User: The target is an intracellular proteinase inhibitor from Persicirhabdus sediminis.

Its sequence is: MLWIFRGIFWGGVEFVDHQESISSELTSQRENDGKQVFIYQINNQTKYKWEDLVYTLKVYDDKDELLDVYNGKEYSWAVQPNSTGLISIKPSDLAVGARYEFEITDLRTSLY

The starting design, a 79-residue minibinder, is: QHFFDDPNLRRAYFIMREFMIRQGQGQQFDNAFEEYDELLKNGEEADDEVKEMTRRIMIGFYERDPNFQAFVKQRLAAQ

Predicted starting complex, target first:
């Protein structure tokens, strides 16, 4: 019930309340001039437009131990309601690992 | 030199670019395909990795984005 009051009385729509309806999938991972390039699709299954993407990309070795973390912020990035977006991640210095975990840590709704 | 050698992949590229521009997401597309745009400017053929990337993105959008699915169907019906 508290989250209902947050939506009605505060007028805000928060990512944490909708994160299960926002998913990501790696569609490309390649090297370009010695640097890694990752392309993720972000699917928005909500009725809201989301902006200002904040994310992490975690790198694990073959024993599932954390090797590196890349923190990204894309303040002009947006995805439309019920639509898919693309994010290109080109870290300047990121460890090469066995497994990568992309996680959206925040998004802001466009209230207008 | 503004097309791929593979006409189906070339069509997919431009259809998806148009869709993303209409959604206000053109910069996302251009960032993802930056290497491909350089190849096009230089009159060079996209390598197999860029072609596969295009296919995977197109399939993912088509399967998960009902607006894109409708857009593709509309464009194909206009043929």
């Amino acid at each position: 019930m508290l989250w209902i009051f947050r939506g009605i009385f505060w007028g805000g729509v928060e990512f944490v309340d909708h994160q299960e309806s926002i998913s990501s999938e790696l569609t490309s991972q390649r090297e370009n001039d010695g640097k890694q390039v990752f392309i993720y699709q972000i699917n928005n299954q909500t009725k809201y437009k989301w902006e200002d993407l904040v994310y992490t990309l975690k790198v694990y070795d073959d024993k599932d131990e954390l090797l590196d973390v890349y923190n990204g912020k894309e303040y002009s990035w947006a995805v439309q309601p019920n639509s898919t977006g693309l994010i290109s991640i080109k870290p300047s210095d990121l460890a090469v690992g066995a497994r990568y975990e992309f996680e959206i840590t925040d998004l802001r709704t466009s209230l207008y | 030199q503004h097309f791929f050698d593979d006409p189906n992949l070339r069509r997919a590229y431009f259809i998806m670019r148009e869709f993303m521009i209409r959604q206000g997401q053109g910069q996302q597309f251009d960032n993802a395909f930056e290497e491909y745009d350089e190849l096009l400017k230089n009159g060079e053929e996209a390598d197999d990795e860029v072609k596969e990337m295009t296919r995977r993105i197109m399939i993912g959008f088509y399967e998960r984005d009902p607006n894109f699915q409708a857009f593709v169907k509309q464009r194909l019906a206009a043929q």

Where does the binder sit?

Expert: Its helices lie across target strands carrying Ile39, Thr84 and Leu86, beside a loop running from Trp77 to Asn82. The target's Glu25, Arg30 and Lys90 add charges to the site. All structures and binding outcomes here are computed, not measured.

User: Binder Gln28 rests against target Trp77 and Leu86 and hydrogen-bonds to the backbone of Ala78 and Leu86, while binder Ile21 has no steady contact. Does leucine in place of Gln28, with glutamate in place of Ile21, strengthen binding?

Expert: No, predicted binding gets far weaker, and no reliable pose emerges. Leucine cannot reproduce the amide's hydrogen bonds, a plausible cause, though the new charge may contribute. The starting design remains the parent, the design on which variants are built.

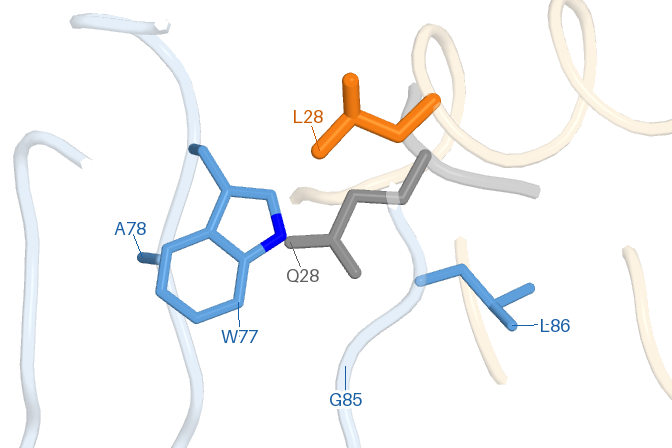
Leucine in place of Gln28 beside target Trp77, Ala78 and Leu86, with the old side chain gray, the new one orange and target residues blue. In every panel, a dashed line is a polar contact in that particular model; only those that persist from model to model count as bonds in the text.

User: Binder Ile57 touches target Ile39 and Leu86, and its backbone bonds to Gln41. Is binding gained or reduced with threonine in place of Ile57, again with leucine in place of Gln28?

Expert: Reduced, sharply, in the prediction, and the binder cannot be placed with confidence. Suspicion falls on the recurring Leu28, although it is not isolated.

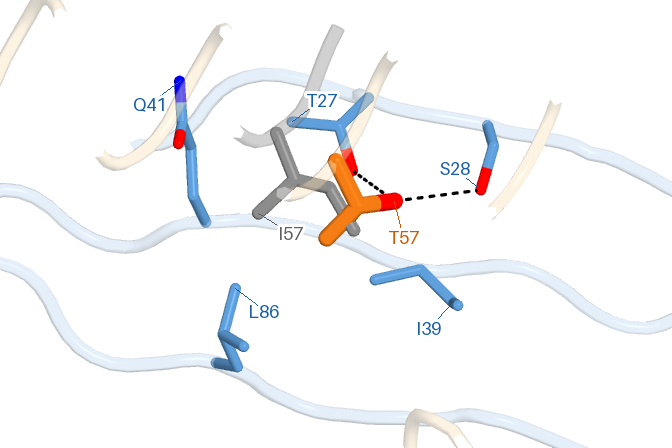
Threonine in place of Ile57, near target Ile39, Gln41 and Leu86.

User: Binder Glu34 forms a salt bridge with target Lys90, and binder Asp37 has no lasting contact. Which way does affinity shift with glutamine in place of Glu34 and alanine in place of Asp37?

Expert: Upward; predicted affinity rises, and this variant becomes the parent. Gln34 hydrogen-bonds to Lys90. Binder Ile57 gains target Thr27 and Ser28 but loses its Gln41 bond, while binder Met53 leaves target Ser28 and Ile39. Alanine may stabilize the second helix, but either substitution could be responsible.

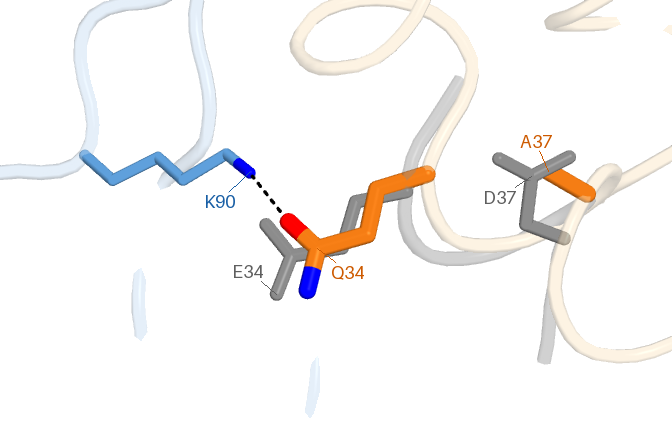
Glutamine in place of Glu34 and alanine in place of Asp37, with target Lys90.

User: Binder Ile57 now touches target Thr27, Ser28, Ile39 and Leu86; binder Lys41 has no steady partner. With threonine in place of Ile57 and glutamate in place of Lys41, is the variant a stronger binder than the parent, or a weaker one?

Expert: Neither; it is predicted to bind about equally, so the parent stays. Thr57 retains only Leu86, Glu41 makes no steady contact, and binder Asp65 loses a bond to target Thr84. Threonine, branched like isoleucine, seems tolerable, which further implicates Leu28 in the earlier pairing.

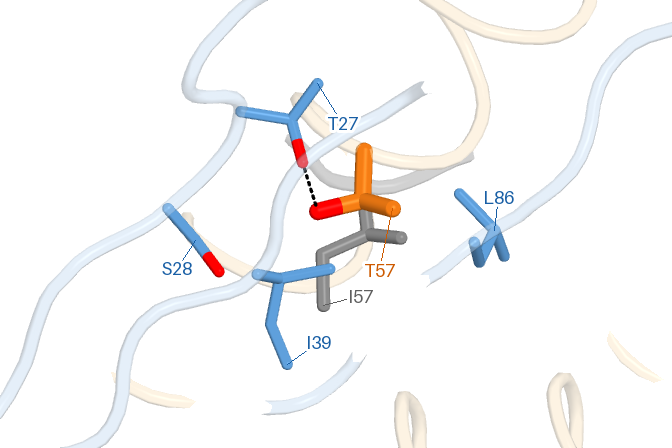
Threonine in place of Ile57, with target Thr27, Ser28, Ile39 and Leu86.

User: Binder Glu35 pairs with target Arg30 and bonds to Asn32, and binder Gln28 has target Gly85 alongside its earlier partners. Does valine in place of Gln28, with glutamine in place of Glu35, strengthen binding?

Expert: No, computed binding gets much weaker, with no dependable pose. Losing the bonds to the target backbone, the salt bridge, or both could explain it.

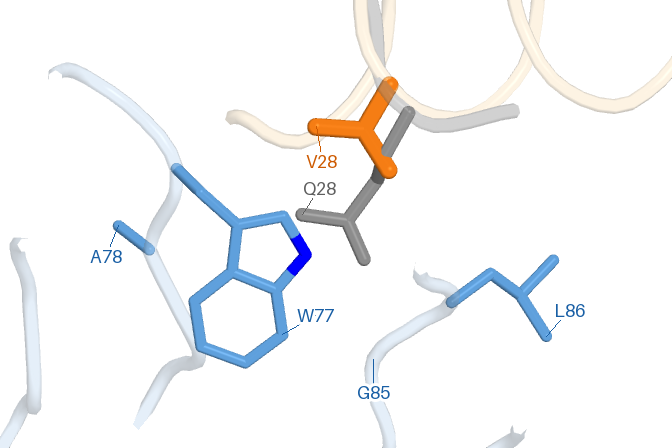
Valine in place of Gln28, overlaid on the parent's pose beside target Trp77, Ala78 and Leu86.

User: Binder Phe3 lies in a loop without steady target contact, and binder Gln34 bonds to target Lys90. Is binding gained or reduced with leucine in place of Phe3 and glutamate in place of Gln34?

Expert: Gained, by prediction, making this the new parent, with Ala37 retained. Glu34 restores the salt bridge, which plausibly holds lysine better than a neutral amide does. Leu3 has no steady contact but might help indirectly.

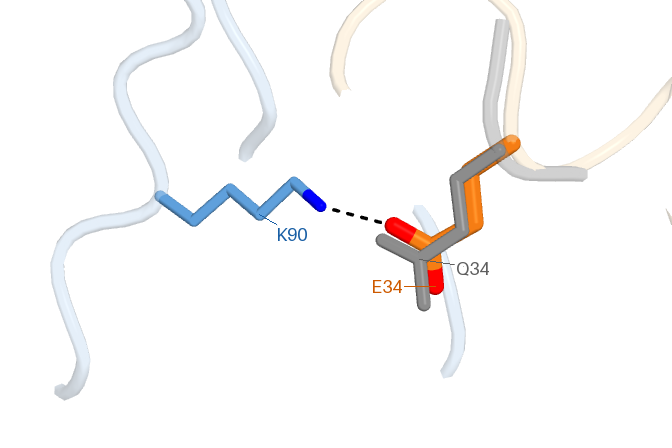
Glutamate in place of Gln34, beside target Lys90.

User: Binder Ala32 sits against target Ile39 and Leu86, and binder Phe61 against Thr84 and Leu86. Their backbones bond to target Ser88 and Gln41, respectively. Predict how serine in place of Ala32 and leucine in place of Phe61 shift affinity.

Expert: Downward; expected affinity drops steeply. Ser32 keeps its packing, Leu61 touches only Thr84, and both backbone bonds disappear. A hydroxyl beside a hydrophobic patch and reduced cover over Leu86 may each be costly.

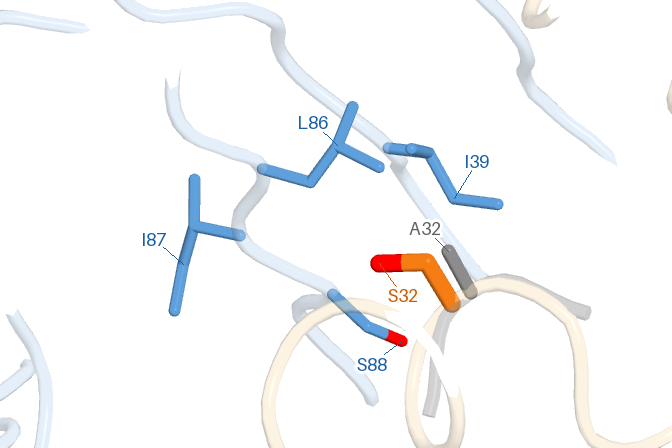
Serine in place of Ala32, near target Ile39, Leu86 and Ser88.

User: Binder Met16 grazes target Leu86, while binder Gln28 still bridges the backbone of target Ala78 and Leu86. Does lysine in place of Met16, with isoleucine in place of Gln28, make a stronger binder or a weaker one?

Expert: A far weaker one, as modelled, without a trustworthy pose. Isoleucine, like leucine and valine, lacks the amide this spot appears to need, though a charge near Leu86 could also hurt.

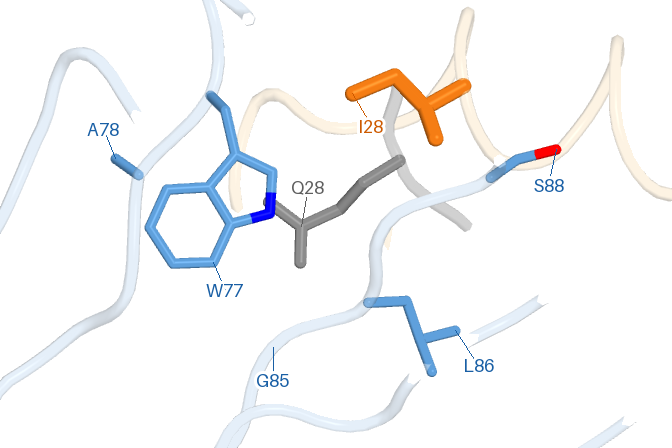
Isoleucine in place of Gln28, among target Trp77, Ala78, Leu86 and Ser88.

User: Binder Gln25 bonds to the backbone of target Gln80 and Thr84. Binder Asp65, in a loop, bonds to both the backbone and side chain of Thr84. Does serine in place of Gln25, with glutamate in place of Asp65, strengthen binding?

Expert: No, predicted binding gets weaker. Glu65 keeps the Thr84 bonds, but Ser25 only brushes target Ala78, probably being too short for glutamine's partners. Binder Gln23 and Asn67 also lose their bonds to target Ser83 and Asn82, respectively.

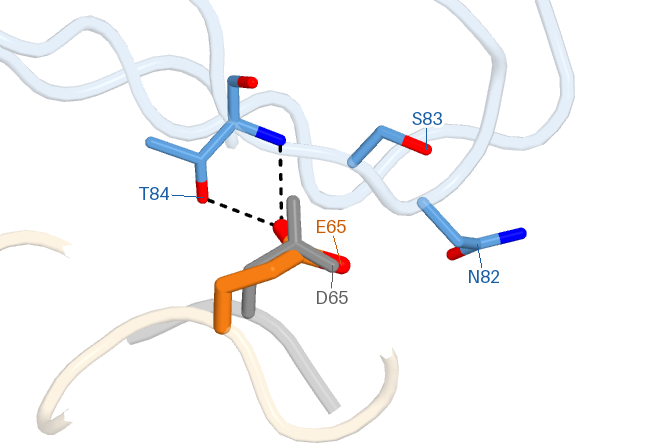
Glutamate in place of Asp65, by target Asn82, Ser83 and Thr84.

User: Binder Gln25 and Gln28 both hydrogen-bond to the target backbone. Is binding gained or reduced with glutamate in place of Gln25 and leucine in place of Gln28?

Expert: Greatly reduced, according to the prediction, and the pose is uncertain. Neither leucine nor charged glutamate can donate a side-chain hydrogen bond, so both anchors may be compromised.

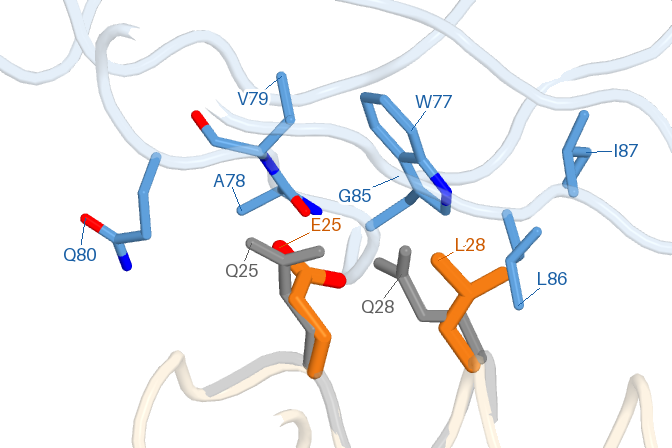
Leucine in place of Gln28 and glutamate in place of Gln25, overlaid on the parent's pose near target Trp77, Ala78, Gln80 and Leu86.

User: Binder Met53 leans on target Arg30. Binder Arg64 forms a salt bridge with target Glu25 and bonds to Ser23 and, through its backbone, Asn43. Which way do leucine in place of Met53 and glutamate in place of Arg64 move affinity?

Expert: Neither way; predicted affinity is about unchanged, and the parent stays. Leu53 still meets Arg30. Glu64 keeps only the Asn43 bond and puts a like charge near Glu25. The contacts do not explain why this is tolerated.

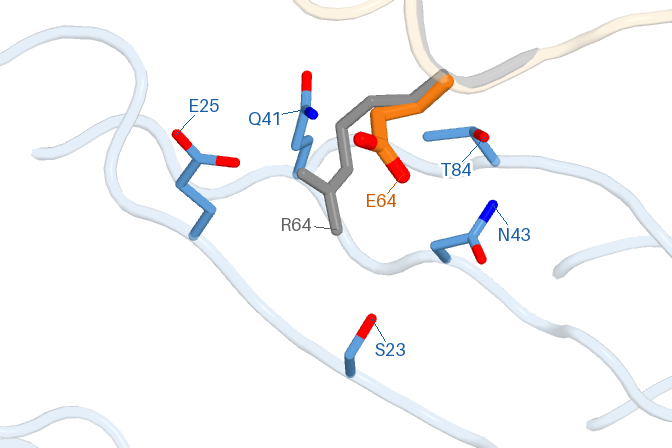
Glutamate in place of Arg64, near target Ser23, Glu25 and Asn43.

User: Binder Arg64 thus still pairs with target Glu25, and binder Asp65 with target Thr84. With histidine in place of Arg64 and alanine in place of Asp65, is the binder stronger or weaker?

Expert: Weaker, as computed. His64 touches target Asn43 and bonds to Gln45, while Ala65 rests on target Ser83 without the Thr84 bonds. Since the previous variant tolerates losing arginine, those missing bonds are the likelier cause, though contacts also shift elsewhere.

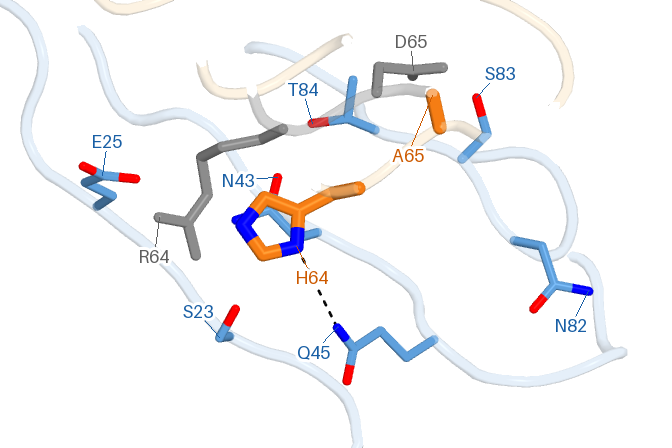
Histidine in place of Arg64 and alanine in place of Asp65, with target Glu25, Asn43, Gln45, Ser83 and Thr84.

User: Binder Glu35 engages target Arg30 and Asn32, and binder Ile57 contacts target Thr27, Ser28 and Leu86. Does leucine in place of Glu35, with alanine in place of Ile57, strengthen binding?

Expert: No, modelled binding gets far weaker, and no convincing pose is found. The lost salt bridge may matter, and alanine may be too small where threonine suffices.

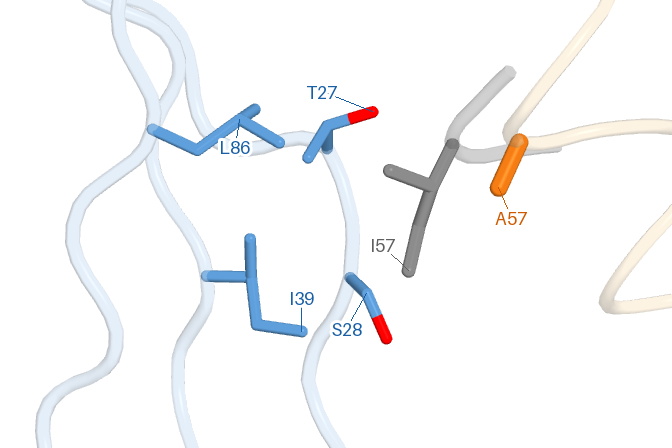
Alanine in place of Ile57, overlaid on the parent's pose by target Thr27, Ser28, Ile39 and Leu86.

User: Binder Gln23 bonds to target Gln80 and Ser83, and binder Glu34 pairs with target Lys90. Is binding gained or reduced with glutamate in place of Gln23 and phenylalanine in place of Glu34?

Expert: Reduced, by a wide predicted margin. Glu23 keeps the same contacts, but Phe34 finds no steady partner, and binder Gln25 loses its Gln80 bond. The missing salt bridge and a new charge beside the target loop could both contribute.

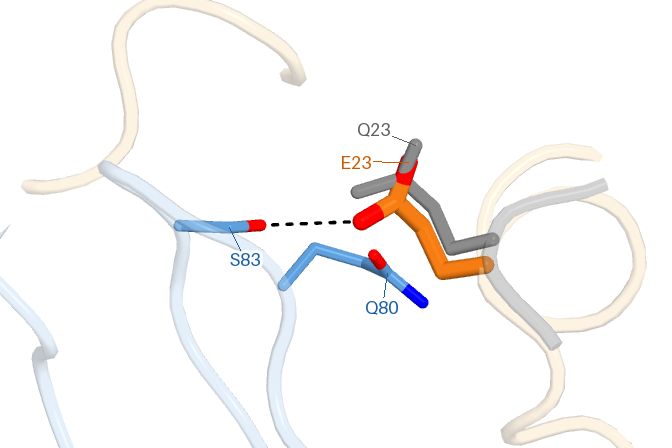
Glutamate in place of Gln23, beside target Gln80 and Ser83.

User: Binder Ile57 and Phe61 both cover target Leu86 from the third helix. Predict how glutamine in place of Ile57 and tyrosine in place of Phe61 shift affinity.

Expert: Downward; computed affinity falls a long way. Gln57 touches target Ser28 and Ile39 but leaves Thr27 and Leu86. Tyr61 keeps its packing and adds a bond to the backbone of target Thr84. Burying polar groups may cost more than new bonds repay.

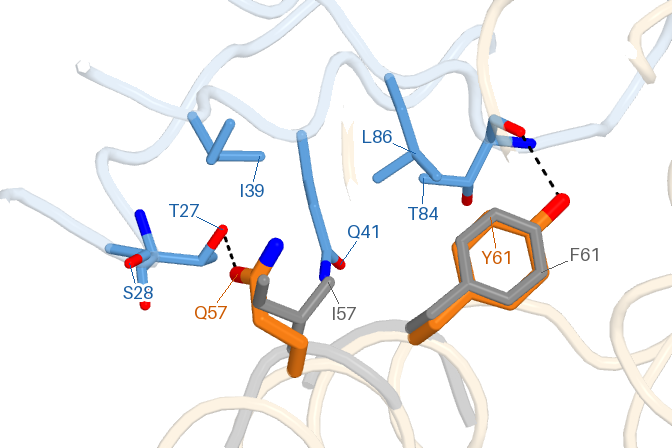
Glutamine in place of Ile57 and tyrosine in place of Phe61, with target Ser28, Ile39, Gln41, Thr84 and Leu86.

User: Binder Met16 and Phe33 only skim target Leu86. Does serine in place of Met16, with alanine in place of Phe33, give a stronger binder or a weaker one?

Expert: A much weaker one is predicted. Neither new residue holds a target contact, binder Ile57 loses target Thr27 and Ser28, and binder Phe61 loses its bond to target Gln41. The original large side chains may support the binder's core and so position its helices.

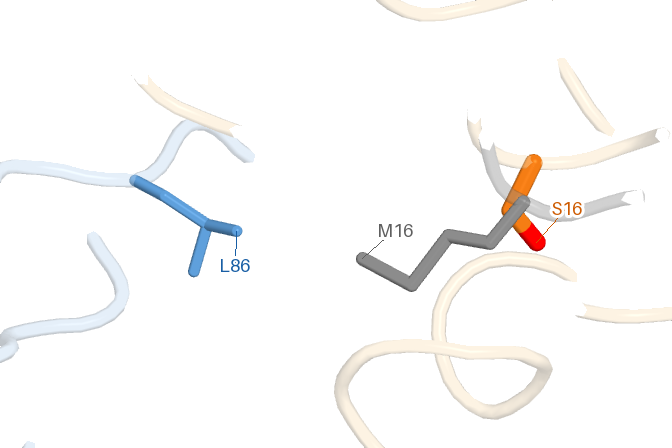
Serine in place of Met16, near target Leu86.

User: Which design comes out best overall?

Expert: The current parent: QHLFDDPNLRRAYFIMREFMIRQGQGQQFDNAFEEYAELLKNGEEADDEVKEMTRRIMIGFYERDPNFQAFVKQRLAAQ

It carries leucine in place of Phe3 and alanine in place of Asp37, with Glu34 restored. Its predicted binding is far better than the starting design's, and its interface is confidently modelled. Neither changed residue steadily touches the target, so the benefit is presumably indirect, perhaps through the binder's fold.

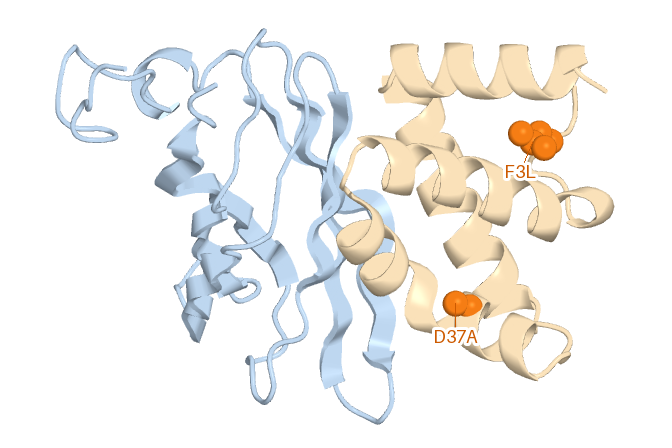
The final complex, with the target pale blue, the binder pale orange, and the substituted Leu3 and Ala37 side chains as orange spheres.

User: What does this target want from a binder?

Expert: The predictions favor hydrophobic cover over target Leu86 and Ile39, supplied by binder Met20, a small Ala32, a branched Ile57 and an aromatic Phe61. Beside that patch, they favor side chains that hydrogen-bond to the target backbone: binder Gln28 most consistently, along with Gln25 and Asp65. Acidic binder residues 34 and 35 suit target Lys90 and Arg30, while binder positions 53 and 64 appear more forgiving.

They disfavor aliphatic replacements for Gln28, shrinking Met16 and Phe33 together, and most added polarity over the hydrophobic patch, with Thr57 a tolerated exception. Because the substitutions come in pairs, each preference at a single position remains an inference.